# Fitting a nanobody to a helical patch of a fungal integrase

A protein surface rich in charges and amides poses a chemical problem: water already satisfies these groups, so a binder must repay the cost of displacing it. Our site, on an integrase from Sordariomycetes (possibly just one domain), mixes such groups with aromatic and aliphatic side chains across helices and adjoining loops.

Target sequence: MAKKHNKKLAIVRQWNQYIQDGALENWQRLLKDLGLEGEFRSKNQCRKALKKIWVNIYDFLEAVKVGKPVPRFKTEAELSHYTLRTDRVFPKKHITKGSPLANLMAHIVG

Starting nanobody: QVQLVESGGGLVQVGGSLRLSCVVSGSFNPFATMGWYRQAPGKRREMVADITDDGSTKYAGSVKGRFTISRDNAKKTSYLQMNNVKPEDTGVYYCRLKGLDVYWGQGTQVTVSS

Predicted starting complex, target first:
């Protein structure tokens, strides 16, 4: 219980550090880190691009930290199965509506 | 549009001290490793020091014990404290930010004089 709680608090802290104030340039950096090509001039354009991206948030932050390519899944089903099997689920109560995380976490069924 | 701006370079006497600063602007990966490299005339650019986001450091053998790298994540800044400088420390010092991408500053000149 305490170990899993501390791990979930840590991932929330790491995500908040990564996305900072959630301004457009932080959204643009997220898309670049995910390997997405294109010019994204608004948060809505960023959100649309994120709808097709299947990535586990724990895996994403780990890859960004070590400077390695971010692993992505080919389908929502694969992401969901992996996330639930490994219990690497981002806590829903810490997801801000309209944020990049909300778009990425829409593919996680808890 | 990550930009790295070095400051603090200049003329320093042998045995003296100098502190370099590198401020990162724009949206950058806060978990990236910050570092300092240097290049003397006619030589290859070489690593001087690296510091990870959690504070782990690595130094070139030639500066170990004399130079200290540090970072202030809230200010998006890295520092290189150069103590007991030697003539061979003369060169252009570049800050580096390494995450998924690598970014370099334009460099700041350090000249060690006797």
């Amino acid at each position: 219980m305490a170990k899993k709680h501390n791990k979930k608090l840590a991932i929330v802290r790491q995500w908040n550090q990564y996305i900072q104030d959630g301004a457009l340039e932080n959204w643009q950096r997220l898309l670049k880190d995910l390997g997405l090509e294109g010019e994204f001039r608004s948060k809505n354009q960023c959100r649309k691009a994120l709808k097709k991206i299947w990535v586990n948030i724990y895996d994403f932050l780990e890859a960004v930290k070590v400077g390695k390519p971010v692993p992505r899944f080919k389908t929502e089903a694969e992401l969901s199965h992996y996330t639930l099997r490994t219990d690497r689920v981002f806590p829903k109560k810490h997801i801000t509506k309209g944020s990049p995380l909300a778009n990425l976490m829409a593919h996680i069924v808890g | 549009q990550v930009q790295l701006v070095e400051s603090g370079g200049g003329l320093v006497q042998v045995g003296g001290s100098l502190r370099l600063s590198c401020v990162v602007s724009g949206s950058f990966n806060p978990f990236a490793t910050m570092g300092w490299y240097r290049q003397a005339p006619g030589k290859r650019r070489e690593m001087v020091a690296d510091i990870t986001d959690d504070g782990s450091t690595k130094y070139a053998g030639s500066v170990k014990g004399r130079f200290t790298i540090s970072r202030d994540n809230a200010k998006k800044t890295s520092y290189l404290q150069m103590n007991n400088v030697k003539p061979e420390d003369t060169g252009v010092y570049y800050c580096r930010l390494k995450g998924l991408d690598v970014y370099w500053g334009q460099g700041t000149q350090v000249t060690v004089s006797s």

Both chains are numbered sequentially, without an antibody numbering scheme. Nothing here is measured: the structures are predictions, and every statement about binding derives from them. Each mutant is compared with the parent, the best design so far.

## 1. G26A

Binder Gly26, in CDR1, only grazes target Glu25. The alanine mutant ranks lower, and the model cannot place it reliably. Contacts offer little explanation; perhaps the loop needs a backbone conformation that glycine adopts more easily.

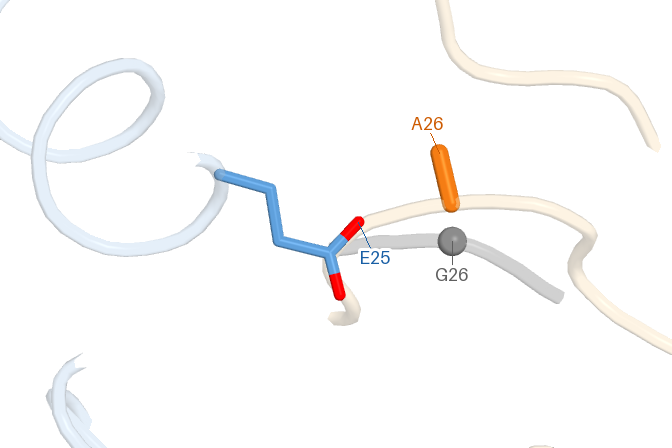
G26A beside target Glu25, with the old side chain gray, the new one orange and target residues blue. In every panel, a dashed line is a polar contact in that particular model; only those that persist from model to model count as bonds in the text.

## 2. P30V

Pro30 of CDR1 rests against target Tyr18. Valine here is predicted to impair binding, and no dependable pose emerges. Both residues are nonpolar, so the missing ingredient may be the proline ring's restraint on the backbone.

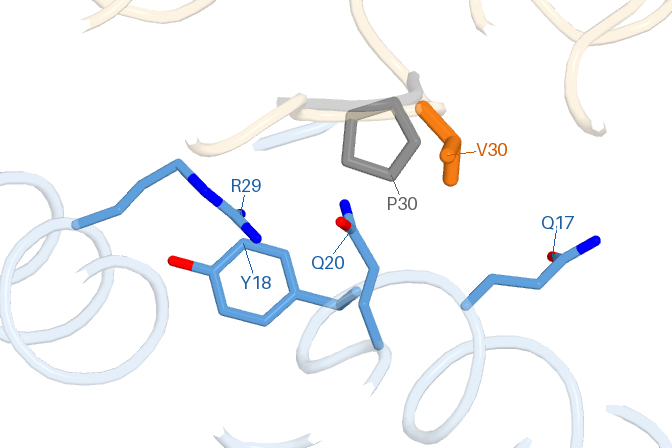
P30V with target Gln17, Tyr18, Gln20 and Arg29.

## 3. D101Q

In CDR3, Asp101 forms a salt bridge with target Lys32. With glutamine, the modelled interaction gets stronger, and this mutant becomes the parent.

Gln101 lies against Lys32 and hydrogen-bonds to its backbone, while binder Pro30 gains contact with target Gln17. An exposed salt bridge often earns little, and a neutral amide may sit more comfortably near target Asp33.

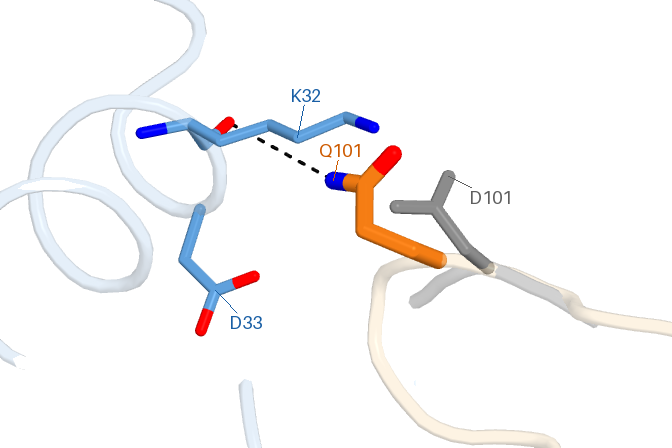
D101Q with target Lys32 and Asp33.

## 4. F28Y/F31M/L100A

In CDR1, the backbone of Phe28 hydrogen-bonds to target Gln20, and Phe31 contacts Gln14, Gln17, Tyr18 and Lys65. Leu100 of CDR3 nestles against target Asp33, Val64, Gly67 and Lys68.

The triple mutant ranks far lower, with no trustworthy pose. Shrinking Leu100 plausibly gives up packing, but the three effects cannot be separated.

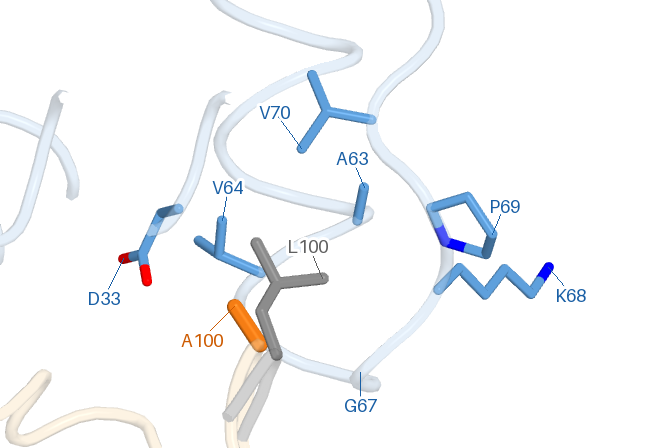
L100A with target Asp33, Val64, Gly67, Lys68 and their neighbours.

## 5. G26V/F28Y/N29A

All three substitutions fall in CDR1, where Gly26 skims target Glu25, Phe28 bonds to Gln20 through its backbone, and Asn29 brushes Tyr18, Arg29 and Val64.

Together they are predicted to be very harmful, leaving the docking uncertain. Valine may repeat alanine's difficulty at position 26, though the other substitutions could contribute.

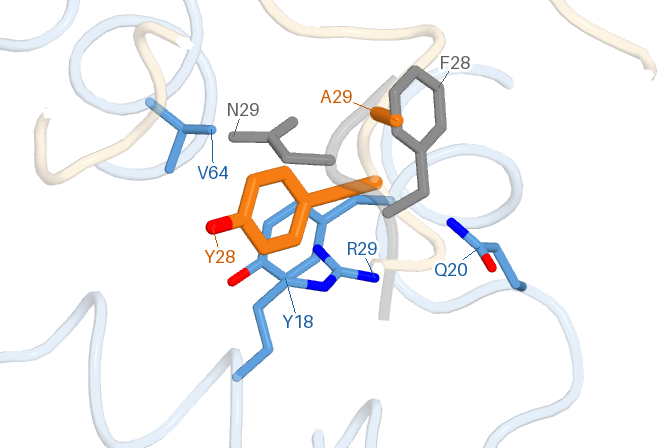
F28Y and N29A overlaid on the parent's pose, with target Tyr18, Gln20, Arg29 and Val64.

## 6. L100Q

Glutamine puts a polar group where binder Leu100 meets target Asp33, Val64, Gly67 and Lys68. The modelled interaction gets weaker.

Gln100 still touches the first three and hydrogen-bonds to the Lys68 backbone, but the binder's Phe28 loses its bond to Gln20, and its Pro30 loses contact with Gln17. The new hydrogen bond probably fails to repay the cost of burying an amide.

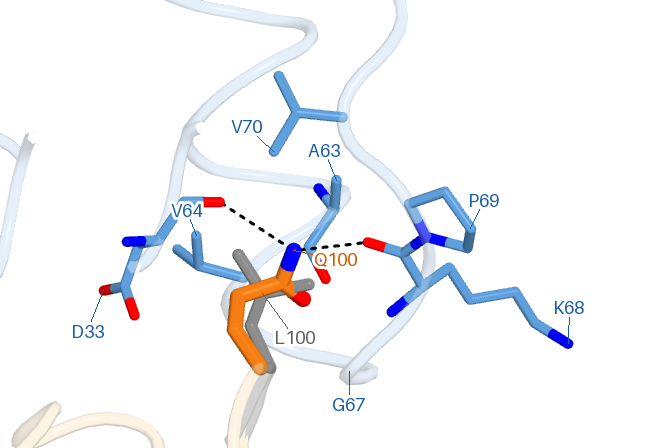
L100Q with target Asp33, Val64, Gly67, Lys68 and their neighbours.

## 7. N29Q

Binder Asn29, in light contact with target Tyr18, Arg29 and Val64, is lengthened by one methylene. This is predicted to impair binding severely, and the pose becomes unreliable. Since the amide is retained, reach or loop geometry is the likely issue.

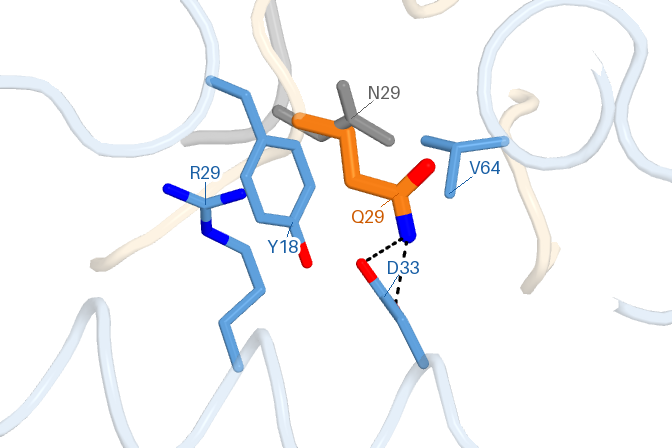
N29Q with target Tyr18, Arg29, Asp33 and Val64.

## 8. D53Y

Asp53 of CDR2 pairs with target Lys65 in a salt bridge. The tyrosine mutant ranks higher and is carried forward, together with Gln101.

Tyr53 hydrogen-bonds to target Gln17, although the salt bridge and the binder Phe28 bond to Gln20 both disappear. A ring with a polar tip may suit this glutamine-rich helix by covering surface while still offering a hydrogen bond.

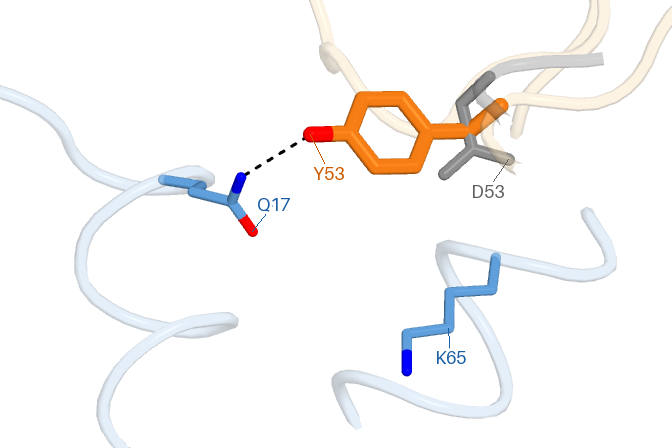
D53Y with target Gln17 and Lys65.

## 9. S27L

Ser27 in CDR1 sits against target Glu25 and hydrogen-bonds to its backbone, as well as to Asn26 and Arg29. Leucine makes the modelled interaction much weaker, with no convincing placement. Its side chain cannot hydrogen-bond and is probably too bulky for this polar niche.

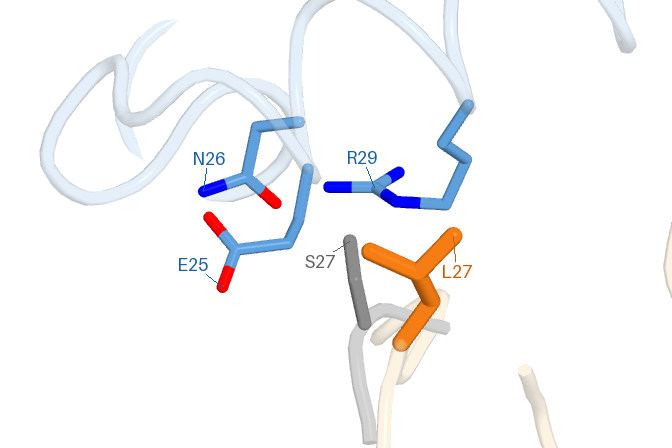
S27L with target Glu25, Asn26 and Arg29.

## 10. F28L/F31L/L100M

Binder Phe28 now only grazes target Gln20 and Arg29. Phe31 covers Gln14, Gln17, Tyr18 and Lys65, while Leu100 meets Asp33, Val64, Gly67 and Lys68. The combination ranks lower.

Leu28 makes backbone hydrogen bonds to Gln20 and Arg29, Met100 keeps leucine's partners, and binder Ser27 and Asn29 gain packing. However, Leu31 loses Gln14, and Tyr53 no longer bonds to Gln17. Losses along that target helix may outweigh the gains, but no single substitution can be blamed.

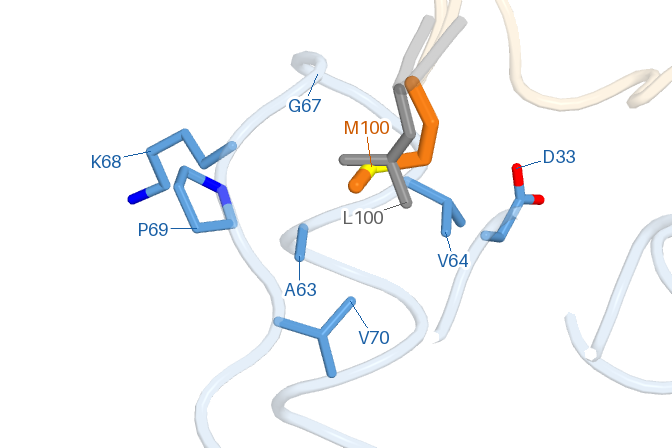
L100M with target Asp33, Val64, Gly67, Lys68 and their neighbours.

## 11. F28D/Y53L/L100Y

Each CDR changes: at Phe28, lightly touching target Gln20 and Arg29; at Tyr53, bonded to Gln17; and at Leu100, set between Asp33 and the Val64–Lys68 stretch.

Predicted binding suffers badly, and the model settles on no reliable complex. Losing the tyrosine hydroxyl, crowding position 100 and adding charge to CDR1 are all possible causes.

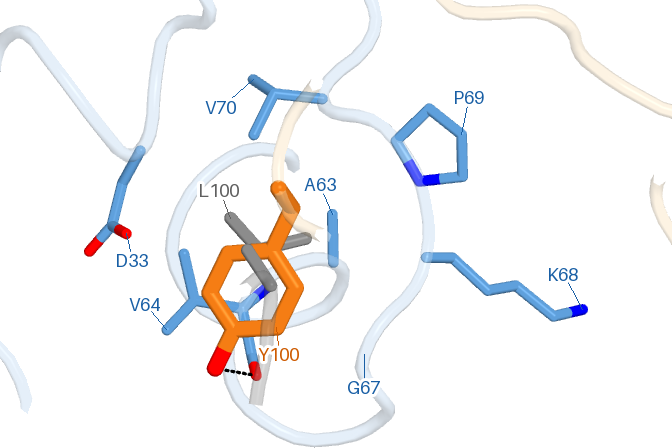
L100Y with target Asp33, Val64, Gly67, Lys68 and their neighbours.

## 12. Y53R

Binder Tyr53, the partner of target Gln17, becomes arginine, another hydrogen-bond donor. This mutant ranks far lower and lacks a credible pose. Aspartate here paired with target Lys65, so arginine may be repelled by that same lysine.

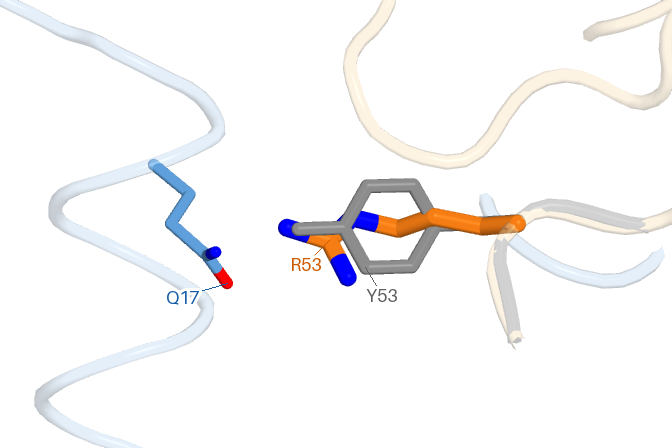
Y53R overlaid on the parent's pose, with target Gln17.

## 13. G99W

Gly99 of CDR3 makes only glancing contact with target Val64 and Gly67. Tryptophan is predicted to be very harmful, and its placement is unresolved. Light contact need not mean spare room: glycine may be what lets this loop approach closely.

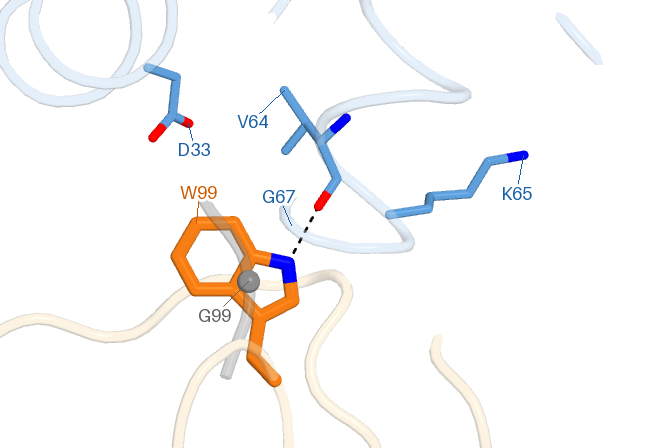
G99W with target Asp33, Val64, Lys65 and Gly67.

## 14. F31L/D54E/L100M

Binder Phe31 contacts target Gln14, Gln17, Tyr18 and Lys65, and Leu100 contacts Asp33, Val64, Gly67 and Lys68. Asp54 in CDR2 has no consistent partner. These substitutions are predicted to improve binding, and all three enter the parent.

Glu54 lies along Lys65 and forms a salt bridge with it, while Met100 extends its packing to Ala63 and Val70. Leu31 retains only Gln14. Elsewhere in the binder, Thr33 makes a backbone-to-backbone hydrogen bond with Lys65, Asn29 settles on Tyr18, and Phe28 regains its Gln20 bond, though Ser27 loses its bond to Arg29.

Mutant 10 shares F31L/L100M, so the difference lies in adding D54E, keeping Phe28, or both. Glutamate's longer reach is an appealing but untested explanation.

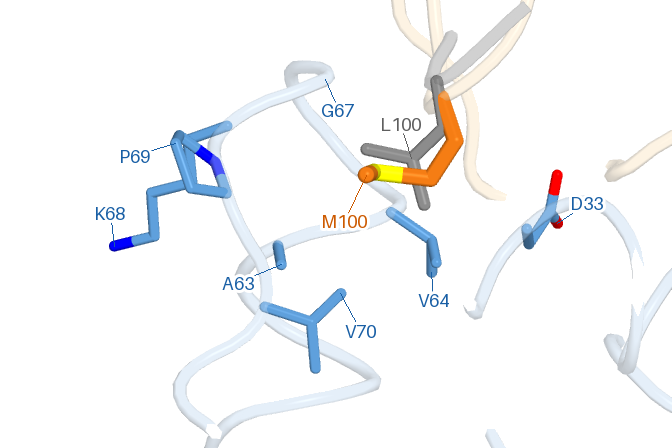
L100M with target Asp33, Ala63, Val64, Gly67, Lys68, Pro69 and Val70.

## 15. P30V/M100Y/Q101W

Binder Pro30 rests on target Gln17 and Tyr18, Met100 spans Asp33 and the region from Ala63 to Val70, and Gln101 leans on Lys32. The modelled interaction becomes far weaker, with no secure pose. P30V was unfavorable alone, and adjacent aromatic rings may also crowd CDR3.

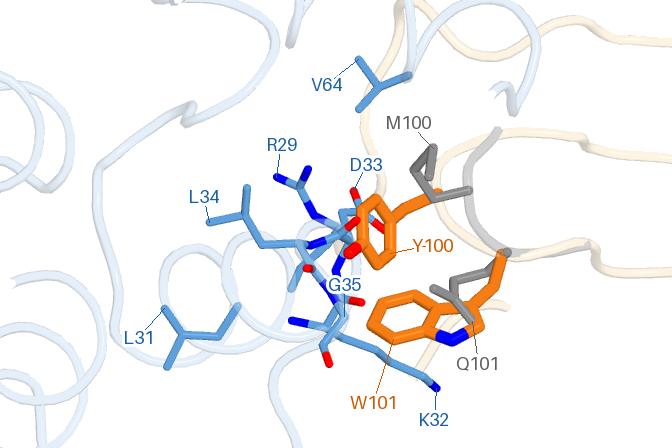
M100Y and Q101W overlaid on the parent's pose, with target Lys32, Asp33, Val64 and their neighbours.

## 16. G99D

Binder Gly99 skims target Val64, Val66 and Gly67. With aspartate, the design ranks much lower.

Asp99 lands near the like-charged target Asp33, and binder Met100 loses Val70. Repulsion probably contributes, but neutral tryptophan also fared poorly, suggesting that space or backbone freedom matters too.

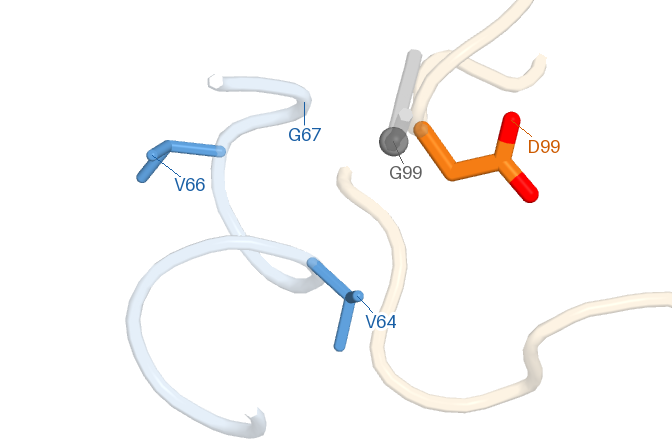
G99D with target Val64, Val66 and Gly67.

## 17. L31Q/Y53I/G99W

Binder Leu31 touches target Gln14, Tyr53 covers Gln14 and Gln17 while bonding to the latter, and Gly99 brushes Val64, Val66 and Gly67. The set is predicted to impair binding greatly, and docking is again uncertain. G99W could suffice, given its earlier result, so we learn little about the other two.

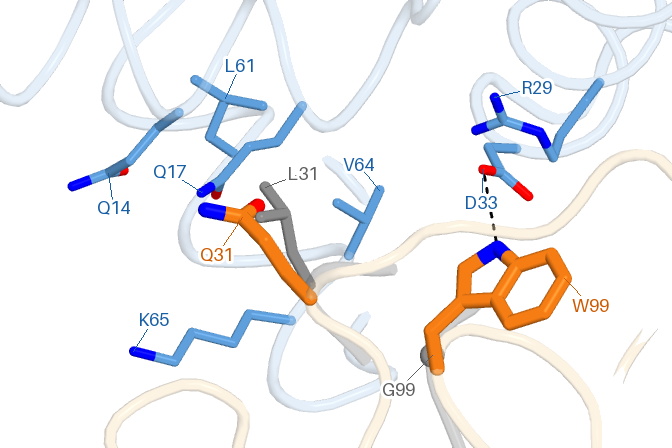
G99W and L31Q with target Gln14, Gln17, Asp33, Val64, Lys65 and their neighbours.

## What the predictions favor

The best design is mutant 14, carrying F31L/D53Y/D54E/L100M/D101Q. It ranks far higher than the start, and its interface is confidently modelled.

Final nanobody: QVQLVESGGGLVQVGGSLRLSCVVSGSFNPLATMGWYRQAPGKRREMVADITYEGSTKYAGSVKGRFTISRDNAKKTSYLQMNNVKPEDTGVYYCRLKGMQVYWGQGTQVTVSS

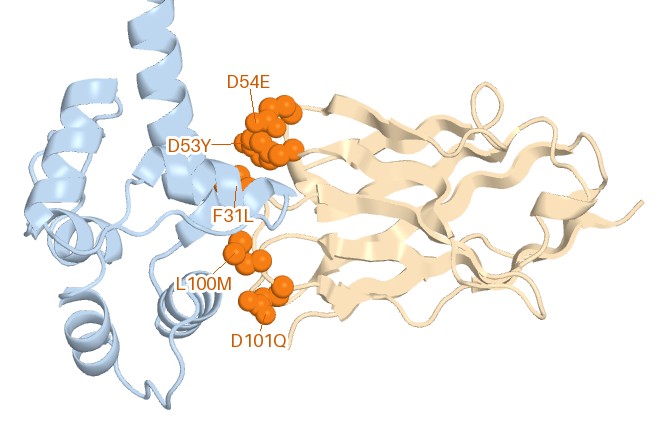
The final complex, with target pale blue, binder pale orange and side chains that differ from the start as orange spheres.

In CDR1, the predictions favor compact residues and a preserved loop shape: Gly26, a small polar Ser27 against target Glu25 and Asn26, and Asn29 and Pro30 on Tyr18. In CDR2, they favor a hydrogen-bonding aromatic at position 53 for target Gln14 and Gln17. Glu54 pairing with target Lys65 and Leu31 touching Gln14 also fit, though neither is tested alone.

In CDR3, the preference is for glycine at 99, a flexible nonpolar chain at 100 against target Asp33 and the Ala63–Val70 region, and a neutral amide at 101 beside Lys32. Hydrogen bonds to the target backbone from Val64 to Gly67, made by binder Asn29, Thr33 and Lys98, complete the interface.

The models argue against enlarging binder positions 26, 27, 29 or 99, replacing Pro30, burying an amide at 100, and bringing like charges near target Asp33 or Lys65.